# A Nanobody Against an Actinomycete Competence Protein

Our target was a competence protein from Actinomycetes, or possibly one domain of it: MTHLSEALAHTADAAEALTVDLVDAVTTRGWRVATAESLTGGNVATVLSAAPGATSWFVGSVVSYSPEVKFGLLDVPRGPVVSAECAAQMARRTGELLGAELALALTGVGGPAPDEGEPAGTVWFAVAHPDGVRTVREVFDGDPPQVLTTAVARGLEILTAVAAHGPDAPVGHT

Our starting binder was a nanobody of 114 residues: DVQLQESGGGLVQAGGSLRLSCAASGSISSFFLMGWWRQAPGKEREFVARILSSGSTYLADSVKGRFTISIDSAENTLALQMNRLKPEDTAVYYCFAAGGDAYWGQGTQVTVSS

Modelled complex:
Amino acid sequence: MTHLSEALAHTADAAEALTVDLVDAVTTRGWRVATAESLTGGNVATVLSAAPGATSWFVGSVVSYSPEVKFGLLDVPRGPVVSAECAAQMARRTGELLGAELALALTGVGGPAPDEGEPAGTVWFAVAHPDGVRTVREVFDGDPPQVLTTAVARGLEILTAVAAHGPDAPVGHT
Amino acid sequence: DVQLQESGGGLVQAGGSLRLSCAASGSISSFFLMGWWRQAPGKEREFVARILSSGSTYLADSVKGRFTISIDSAENTLALQMNRLKPEDTAVYYCFAAGGDAYWGQGTQVTVSS
């Protein structure tokens, strides 16, 4: 559907380029990785599954697109879902359910309209790690496909930084 | 539609240096990832280096310590500085960029003689 999804589906090179540091970090530690996606609709999982040696470290994904999946399956407290608290719970619970030391969660507003009082392009990321949970808020420019594309890449950057250096790692700015 | 154009290739003696450039027809800031791949005769294309919009770089083990990847925002170009070149670095080098769409350049030949 999006141009990024098409590009990644056609070239393993992009998936490799996006994941090389992550693969090094998790395979060195013998860690497994899971994801909990909302607005990205499984596109992070698509990139991870195409990465080198994914069968040894990527365990799977929960696509909690509707709020009811977040509340029911992932035990997110009922209420707003574009928040640090929701992202953190999505990450923690998915890691528990799927048996992964690392779990990346994304929840946000793809647009074009705002939601929950948050502007279009707002994405909360969370990474659950053995030493804690890191949350990050970003507001991306662009139309919904561009927001999705940037969120996938940014989520992988954050996951990689936390995998390599722990939940307090510097993650830079977009 | 964005076009990528490589330049800077050529023939160089082992131990020498070359700097490849990749010019983009659109704004380079629109890409979340740019990089270089290379393909030697009779071999599959292989990853060389990439840089993310965050500034994070990664280089393949075979070139780490010898090659540097960078973006020049003012010139709207991606660069690959190649030092201490070896004959096994001989290949066609391709620029790659992704951001909404993915683009490949047409390639530039690098030949390293002994």
């Amino acid at each position: 559907m999006t141009h990024l999804s098409e590009a990644l589906a056609h070239t393993a090179d992009a998936a490799e380029a996006l994941t090389v540091d992550l693969v090094d970090a998790v395979t060195t530690r013998g860690w497994r990785v899971a994801t909990a996606e909302s607005l990205t609709g499984g596109n992070v999982a698509t990139v991870l599954s195409a990465a080198p040696g994914a069968t040894s470290w990527f365990v799977g994904s929960v696509v909690s697109y509707s709020p009811e999946v977040k509340f029911g399956l992932l035990d997110v407290p009922r209420g707003p879902v574009v928040s640090a608290e929701c992202a953190a719970q999505m990450a923690r619970r998915t890691g528990e359910l799927l048996g992964a030391e690392l779990a990346l969660a994304l929840t946000g507003v793809g647009g074009p309209a705002p939601d929950e009082g948050e502007p279009a392009g707002t994405v909360w990321f969370a990474v659950a790690h053995p030493d804690g949970v890191r949350t990050v808020r970003e507001v991306f420019d662009g139309d919904p496909p561009q927001v999705l594309t940037t969120a996938v890449a940014r989520g992988l950057e954050i996951l990689t930084a936390v995998a390599a250096h722990g939940p307090d790692a510097p993650v830079g700015h977009t | 539609d964005v076009q990528l154009q490589e330049s800077g290739g050529g023939l160089v003696q082992a131990g020498g240096s070359l700097r490849l450039s990749c010019a983009a027809s659109g704004s380079i800031s629109s890409f979340f990832l740019m990089g270089w791949w290379r393909q030697a005769p009779g071999k599959e294309r292989e990853f060389v280096a990439r840089i993310l919009s965050s500034g994070s770089t990664y280089l393949a083990d075979s070139v780490k310590g010898r090659f540097t990847i960078s973006i020049d925002s003012a010139e709207n170009t991606l660069a690959l500085q190649m030092n201490r070149l070896k004959p096994e670095d001989t290949a066609v080098y391709y620029c790659f960029a992704a951001g909404g769409d993915a683009y490949w350049g047409q390639g530039t030949q690098v030949t390293v003689s002994s």

Numbering runs sequentially along each chain, without an antibody scheme. Every structure and every change in binding that follows was predicted by computer, and none was measured.

The site lay mainly on two helical stretches of the target, roughly H10 to D24 and P145 to E157. The small, nonpolar A14 and A17 sat beside L18, flanked by the acidic D13, D21 and D24. The nanobody met this surface with all three CDR loops and part of its framework. Each variant was built on the running best and compared with it.

## CDR1 and the nonpolar patch

We began with L33A in CDR1, and predicted binding suffered badly. The binder's L33 had rested against the target's A17 and L18, and with alanine there the complex could not be placed reliably. An alanine on the target offers very little side chain, so the binder probably had to supply the bulk to close the gap.

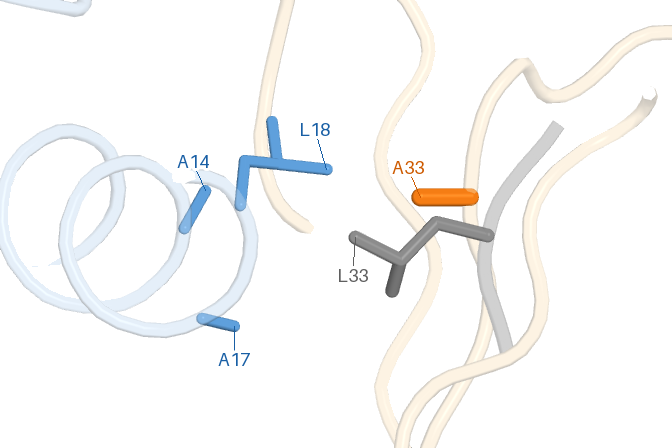
L33A near target residues A14, A17 and L18, with the old side chain in gray, the new one in orange and the target's residues in blue. Throughout, dashed lines are the polar contacts of just the one model drawn; the description keeps to bonds found in a majority of the models.

## CDR2 and the acidic flanks

The binder bearing S53A/Y58M was predicted to engage the target less tightly than the running best, and its position became uncertain. Its S53 had only grazed the target's E157, whereas Y58 had lain against the target's V20 and D21 and hydrogen-bonded to D24. Methionine has neither ring nor hydroxyl, which made Y58M the likelier cause, though the two changes were not separated.

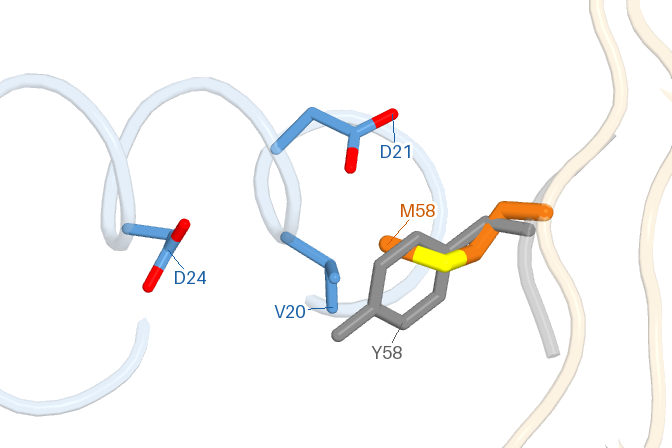
Y58M near target residues V20, D21 and D24.

For S54A/F96R, the computed result was much weaker binding, with no dependable docking. The binder's S54 had hydrogen-bonded to the target's E157, and F96, in CDR3, had covered the target's A14. One change removed a hydroxyl, and the other put a charge at a nonpolar contact. Either could have done the damage.

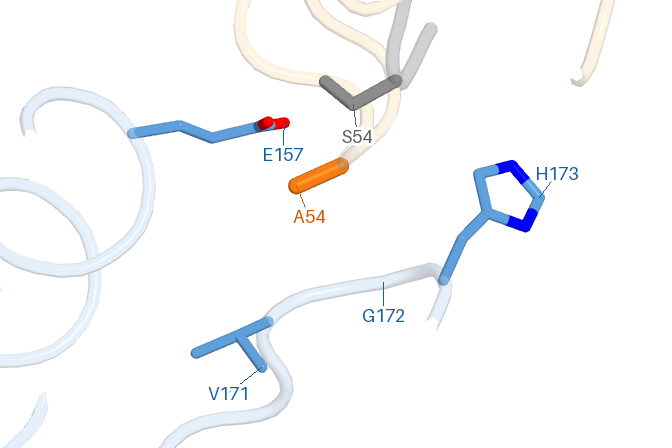
S54A near target residues E157, V171, G172 and H173.

## CDR3 beside Q146

Once G100P was introduced, the predicted interaction strengthened. The binder's glycine had merely brushed the target's T149, while proline settled against the target's Q146. Proline offers a compact nonpolar ring and restricts the backbone, so it may have both added contact and steadied the loop. This variant became the running best.

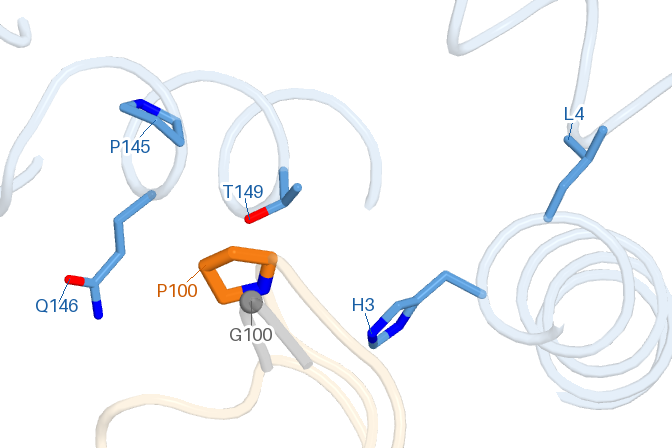
G100P near target residues P145, Q146 and T149.

## Around A17

With L33M, predicted binding suffered heavily. Leucine's contacts with the target's A17 and L18 gave way to a complex with no trustworthy arrangement. Methionine is nonpolar and similar in size, but unbranched and more flexible. Taken with the alanine result, this suggested that leucine's shape mattered as well as its bulk.

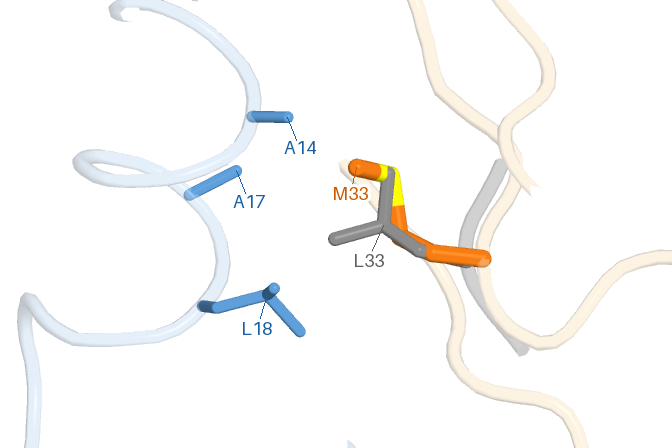
L33M near target residues A14, A17 and L18.

The binder bearing R50D was expected to hold the target far less tightly than the running best. Its R50, in CDR2, had leaned on the target's A17, hydrogen-bonded to that residue's backbone and formed a salt bridge with the target's D21. With aspartate, no convincing complex emerged. A short, negative side chain would presumably lose that reach and be repelled by D21.

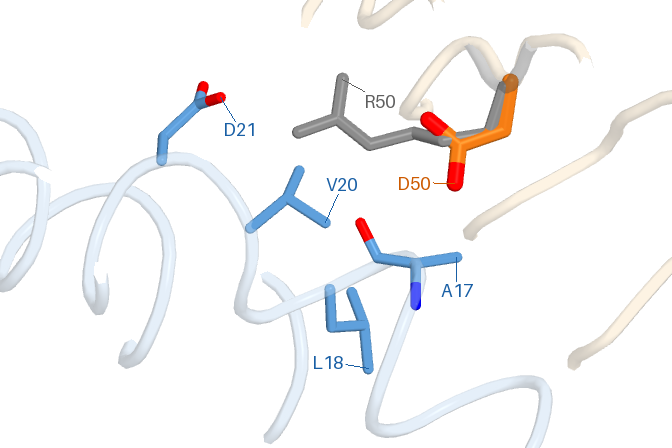
R50D, with the variant laid onto the earlier design's pose, near target residues A17, L18, V20 and D21.

## CDR3 and CDR1 across the helices

For G99F/A102R, the calculation gave weaker binding. The binder's G99 had scarcely reached the target's T149, whereas phenylalanine touched A14, L18, T149 and A153. Arginine at 102 lay against the target's H10, as alanine had. Meanwhile, the binder's F32 left T149 and picked up R154 and E157. The new ring may have crowded F32, but the arginine could also have been responsible. Touching more of the target did not ensure a better prediction.

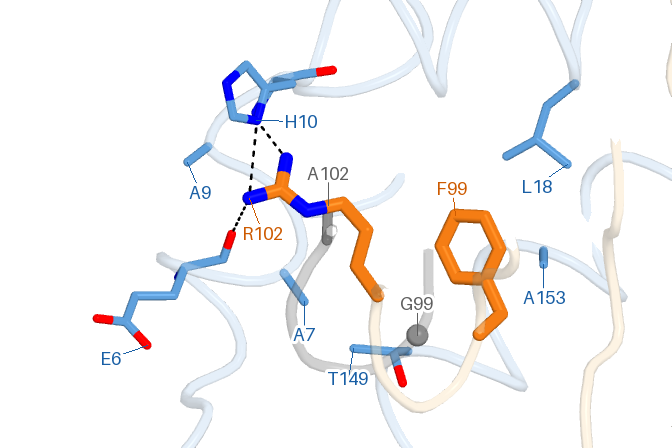
G99F/A102R near target residues H10, L18, T149 and A153.

Once F96M was introduced, the modelled interaction grew stronger. Phenylalanine had contacted the target's H10 and A14, and methionine kept only A14. The binder's L33 also shifted its contact from L18 to A14. A slimmer, flexible side chain may have let the surfaces settle together, although the contacts alone did not explain the gain. The running best now carried F96M/G100P.

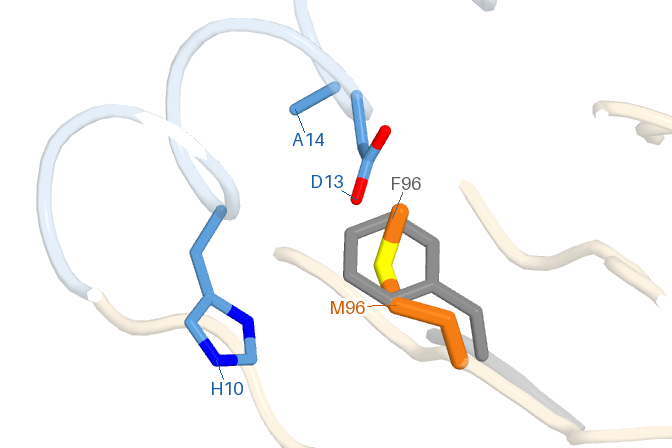
F96M near target residues H10, D13 and A14.

In the case of P100S, predicted binding declined. The binder's proline had pressed against the target's Q146, while serine made no lasting contact. Serine could in principle hydrogen-bond to glutamine, but here it apparently offered nothing to replace the ring's packing and stiffness.

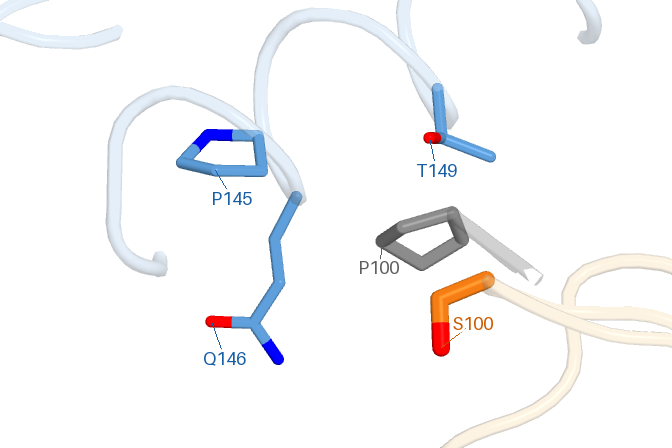
P100S near target residues P145, Q146 and T149.

The binder bearing F32A/A102V was predicted to engage the target far more tightly than the running best. Its F32 had packed against the target's L18, T149 and A153, while alanine only skimmed T149, T150 and A153. At 102, where alanine by now had no steady contact, valine reached the target's H10. The binder's L33 also regained L18.

Removing the ring may have relieved crowding, and valine may have filled a gap, but neither change was tried alone. Both were carried forward, giving a running best of F32A/F96M/G100P/A102V.

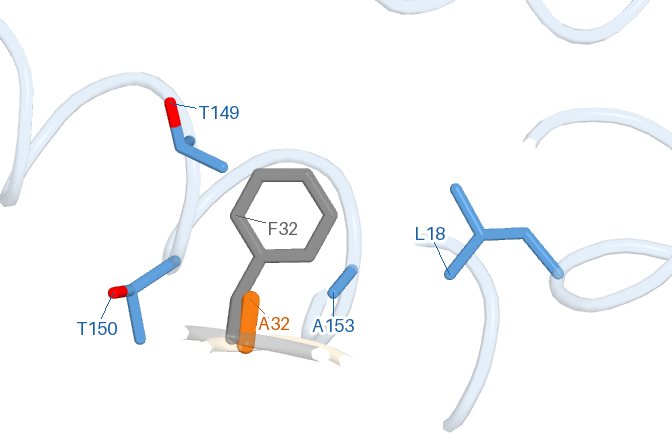
F32A near target residues L18, T149, T150 and A153.

## The P145 and Q146 edge

For P100L, computed binding was weaker. In the running best, the binder's proline lay against both P145 and Q146 of the target. Leucine kept P145 but traded Q146 for T149, so nonpolar bulk alone did not seem to be enough.

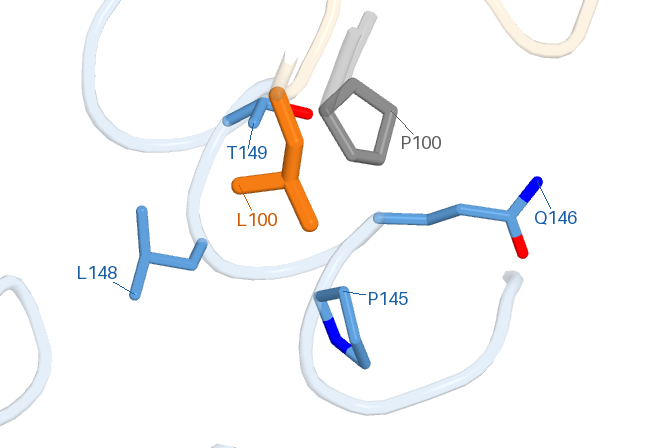
P100L near target residues P145, Q146 and T149.

Once P100A was introduced, the predicted interaction weakened. Alanine lost Q146 and made only glancing contact with the target's P145 and T149. Glycine, serine, leucine and alanine had thus all fared worse than proline. None packed against Q146, and none has proline's constrained backbone, so either feature could account for the pattern.

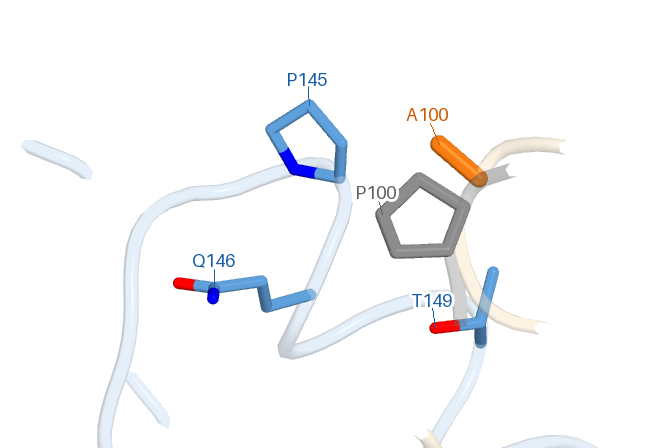
P100A near target residues P145, Q146 and T149.

## CDR2 and the target's polar rim

As for S56R, predicted binding fell sharply. The binder's S56 had been only lightly in touch with the target's E157, and the arginine variant had no well-defined placement. A positive charge near a glutamate might seem attractive, but perhaps there was no room for so long a side chain. The contacts left the cause open.

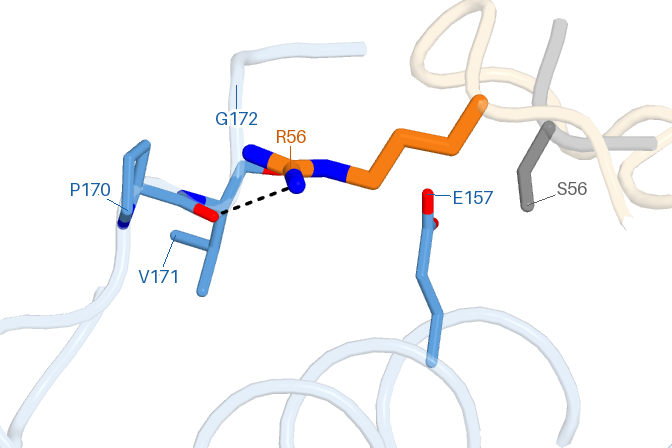
S56R near target residues E157, P170, V171 and G172.

The binder bearing S53A/G99D was modelled as binding less tightly than the running best. At 53, serine and alanine both just brushed the target's T174. At 99, in CDR3, aspartate replaced a faint contact with the target's T149 with a hydrogen bond to Q146. That bond may not have repaid the cost of shielding a charge from water or losing glycine's flexibility, though S53A could also have contributed.

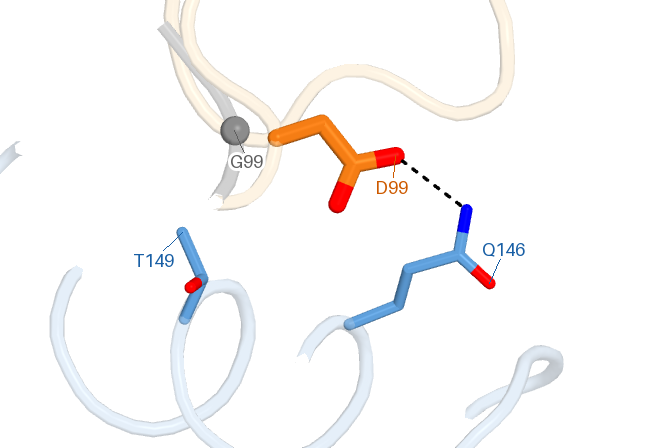
G99D near target residues Q146 and T149.

For R50S/Y58F, the prediction was much weaker binding. Serine at 50 kept a hydrogen bond to the backbone of the target's A17, but lost the packing there and the salt bridge to D21. Phenylalanine at 58 still touched the target's D21, but lost V20 and the hydrogen bond to D24.

New contacts, from the binder's F47 to V20 and from its S56 to E157, did not compensate. Both changes removed a partner for a target aspartate, which plausibly explained the loss, though their shares were unknown.

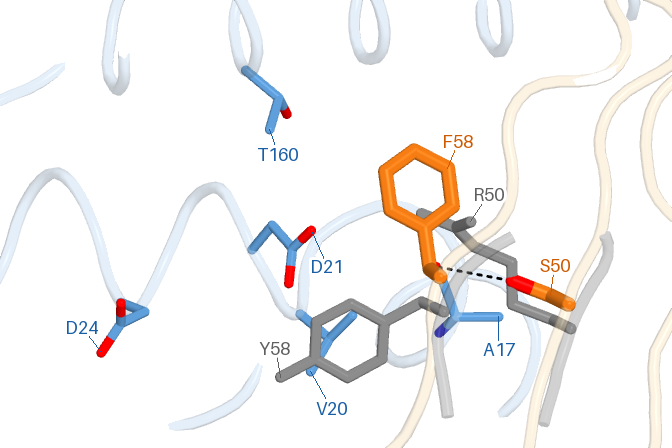
R50S/Y58F near target residues A17, V20, D21 and D24.

Once S53N was introduced, the predicted interaction remained about the same. The binder's serine had only grazed the target's T174, and asparagine found no regular partner, consistent with a position at the margin of the interface. The running best kept its serine.

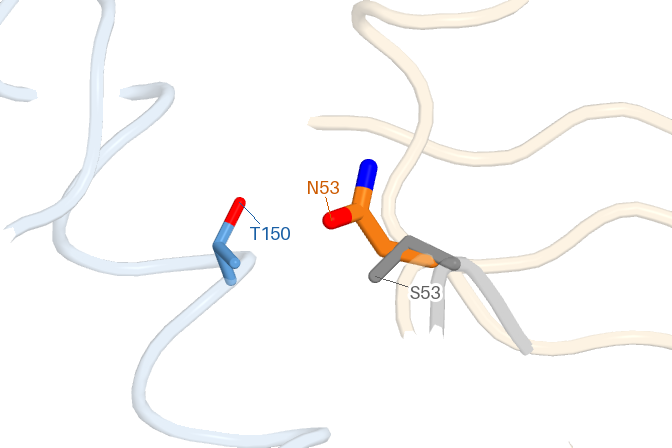
S53N near target residue T150.

## What this target wants

The best design overall carried F32A/F96M/G100P/A102V. It had a confidently modelled interface and was predicted to bind far better than the starting nanobody.

Its sequence was: DVQLQESGGGLVQAGGSLRLSCAASGSISSFALMGWWRQAPGKEREFVARILSSGSTYLADSVKGRFTISIDSAENTLALQMNRLKPEDTAVYYCMAAGPDVYWGQGTQVTVSS

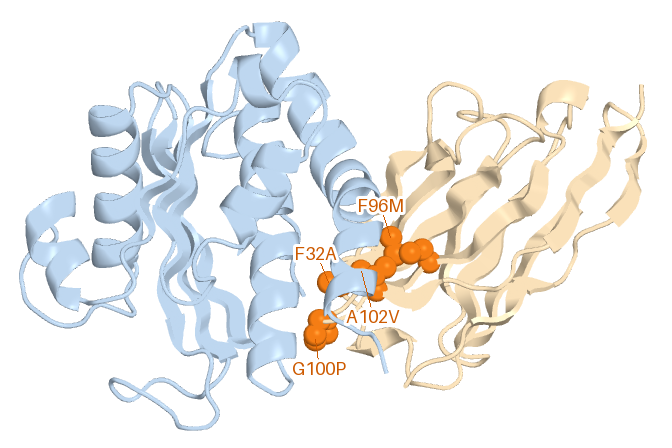
The whole final complex, with the target in pale blue, the binder in pale orange and the side chains that differ from the start as orange spheres.

At the centre, the predictions favored well-fitted nonpolar side chains: the binder's L33 over the target's A14, A17 and L18, and M96 on A14. They favored proline at 100 against the target's P145 and Q146. They also favored, as a pair, a small alanine at 32 and a valine at 102 against the target's H10.

Around that centre, they favored keeping partners for the target's acids: the binder's R50 for D21 and, on the evidence of paired changes, Y58 for D24 and S54 for E157. The binder's R45 formed a salt bridge with D13, its W37, F47, W104 and L52 added packing, and its S30 made a backbone hydrogen bond to Q146, but none of these was varied.

The predictions argued against alanine or methionine at 33, an acid at 50, arginine at 56 and every alternative tried to proline at 100. Variants with arginine at 96, or with phenylalanine or aspartate at 99, also fared worse, though always alongside another change. Overall, the predictions favored a close fit on the nonpolar patch, with the polar contacts around it preserved.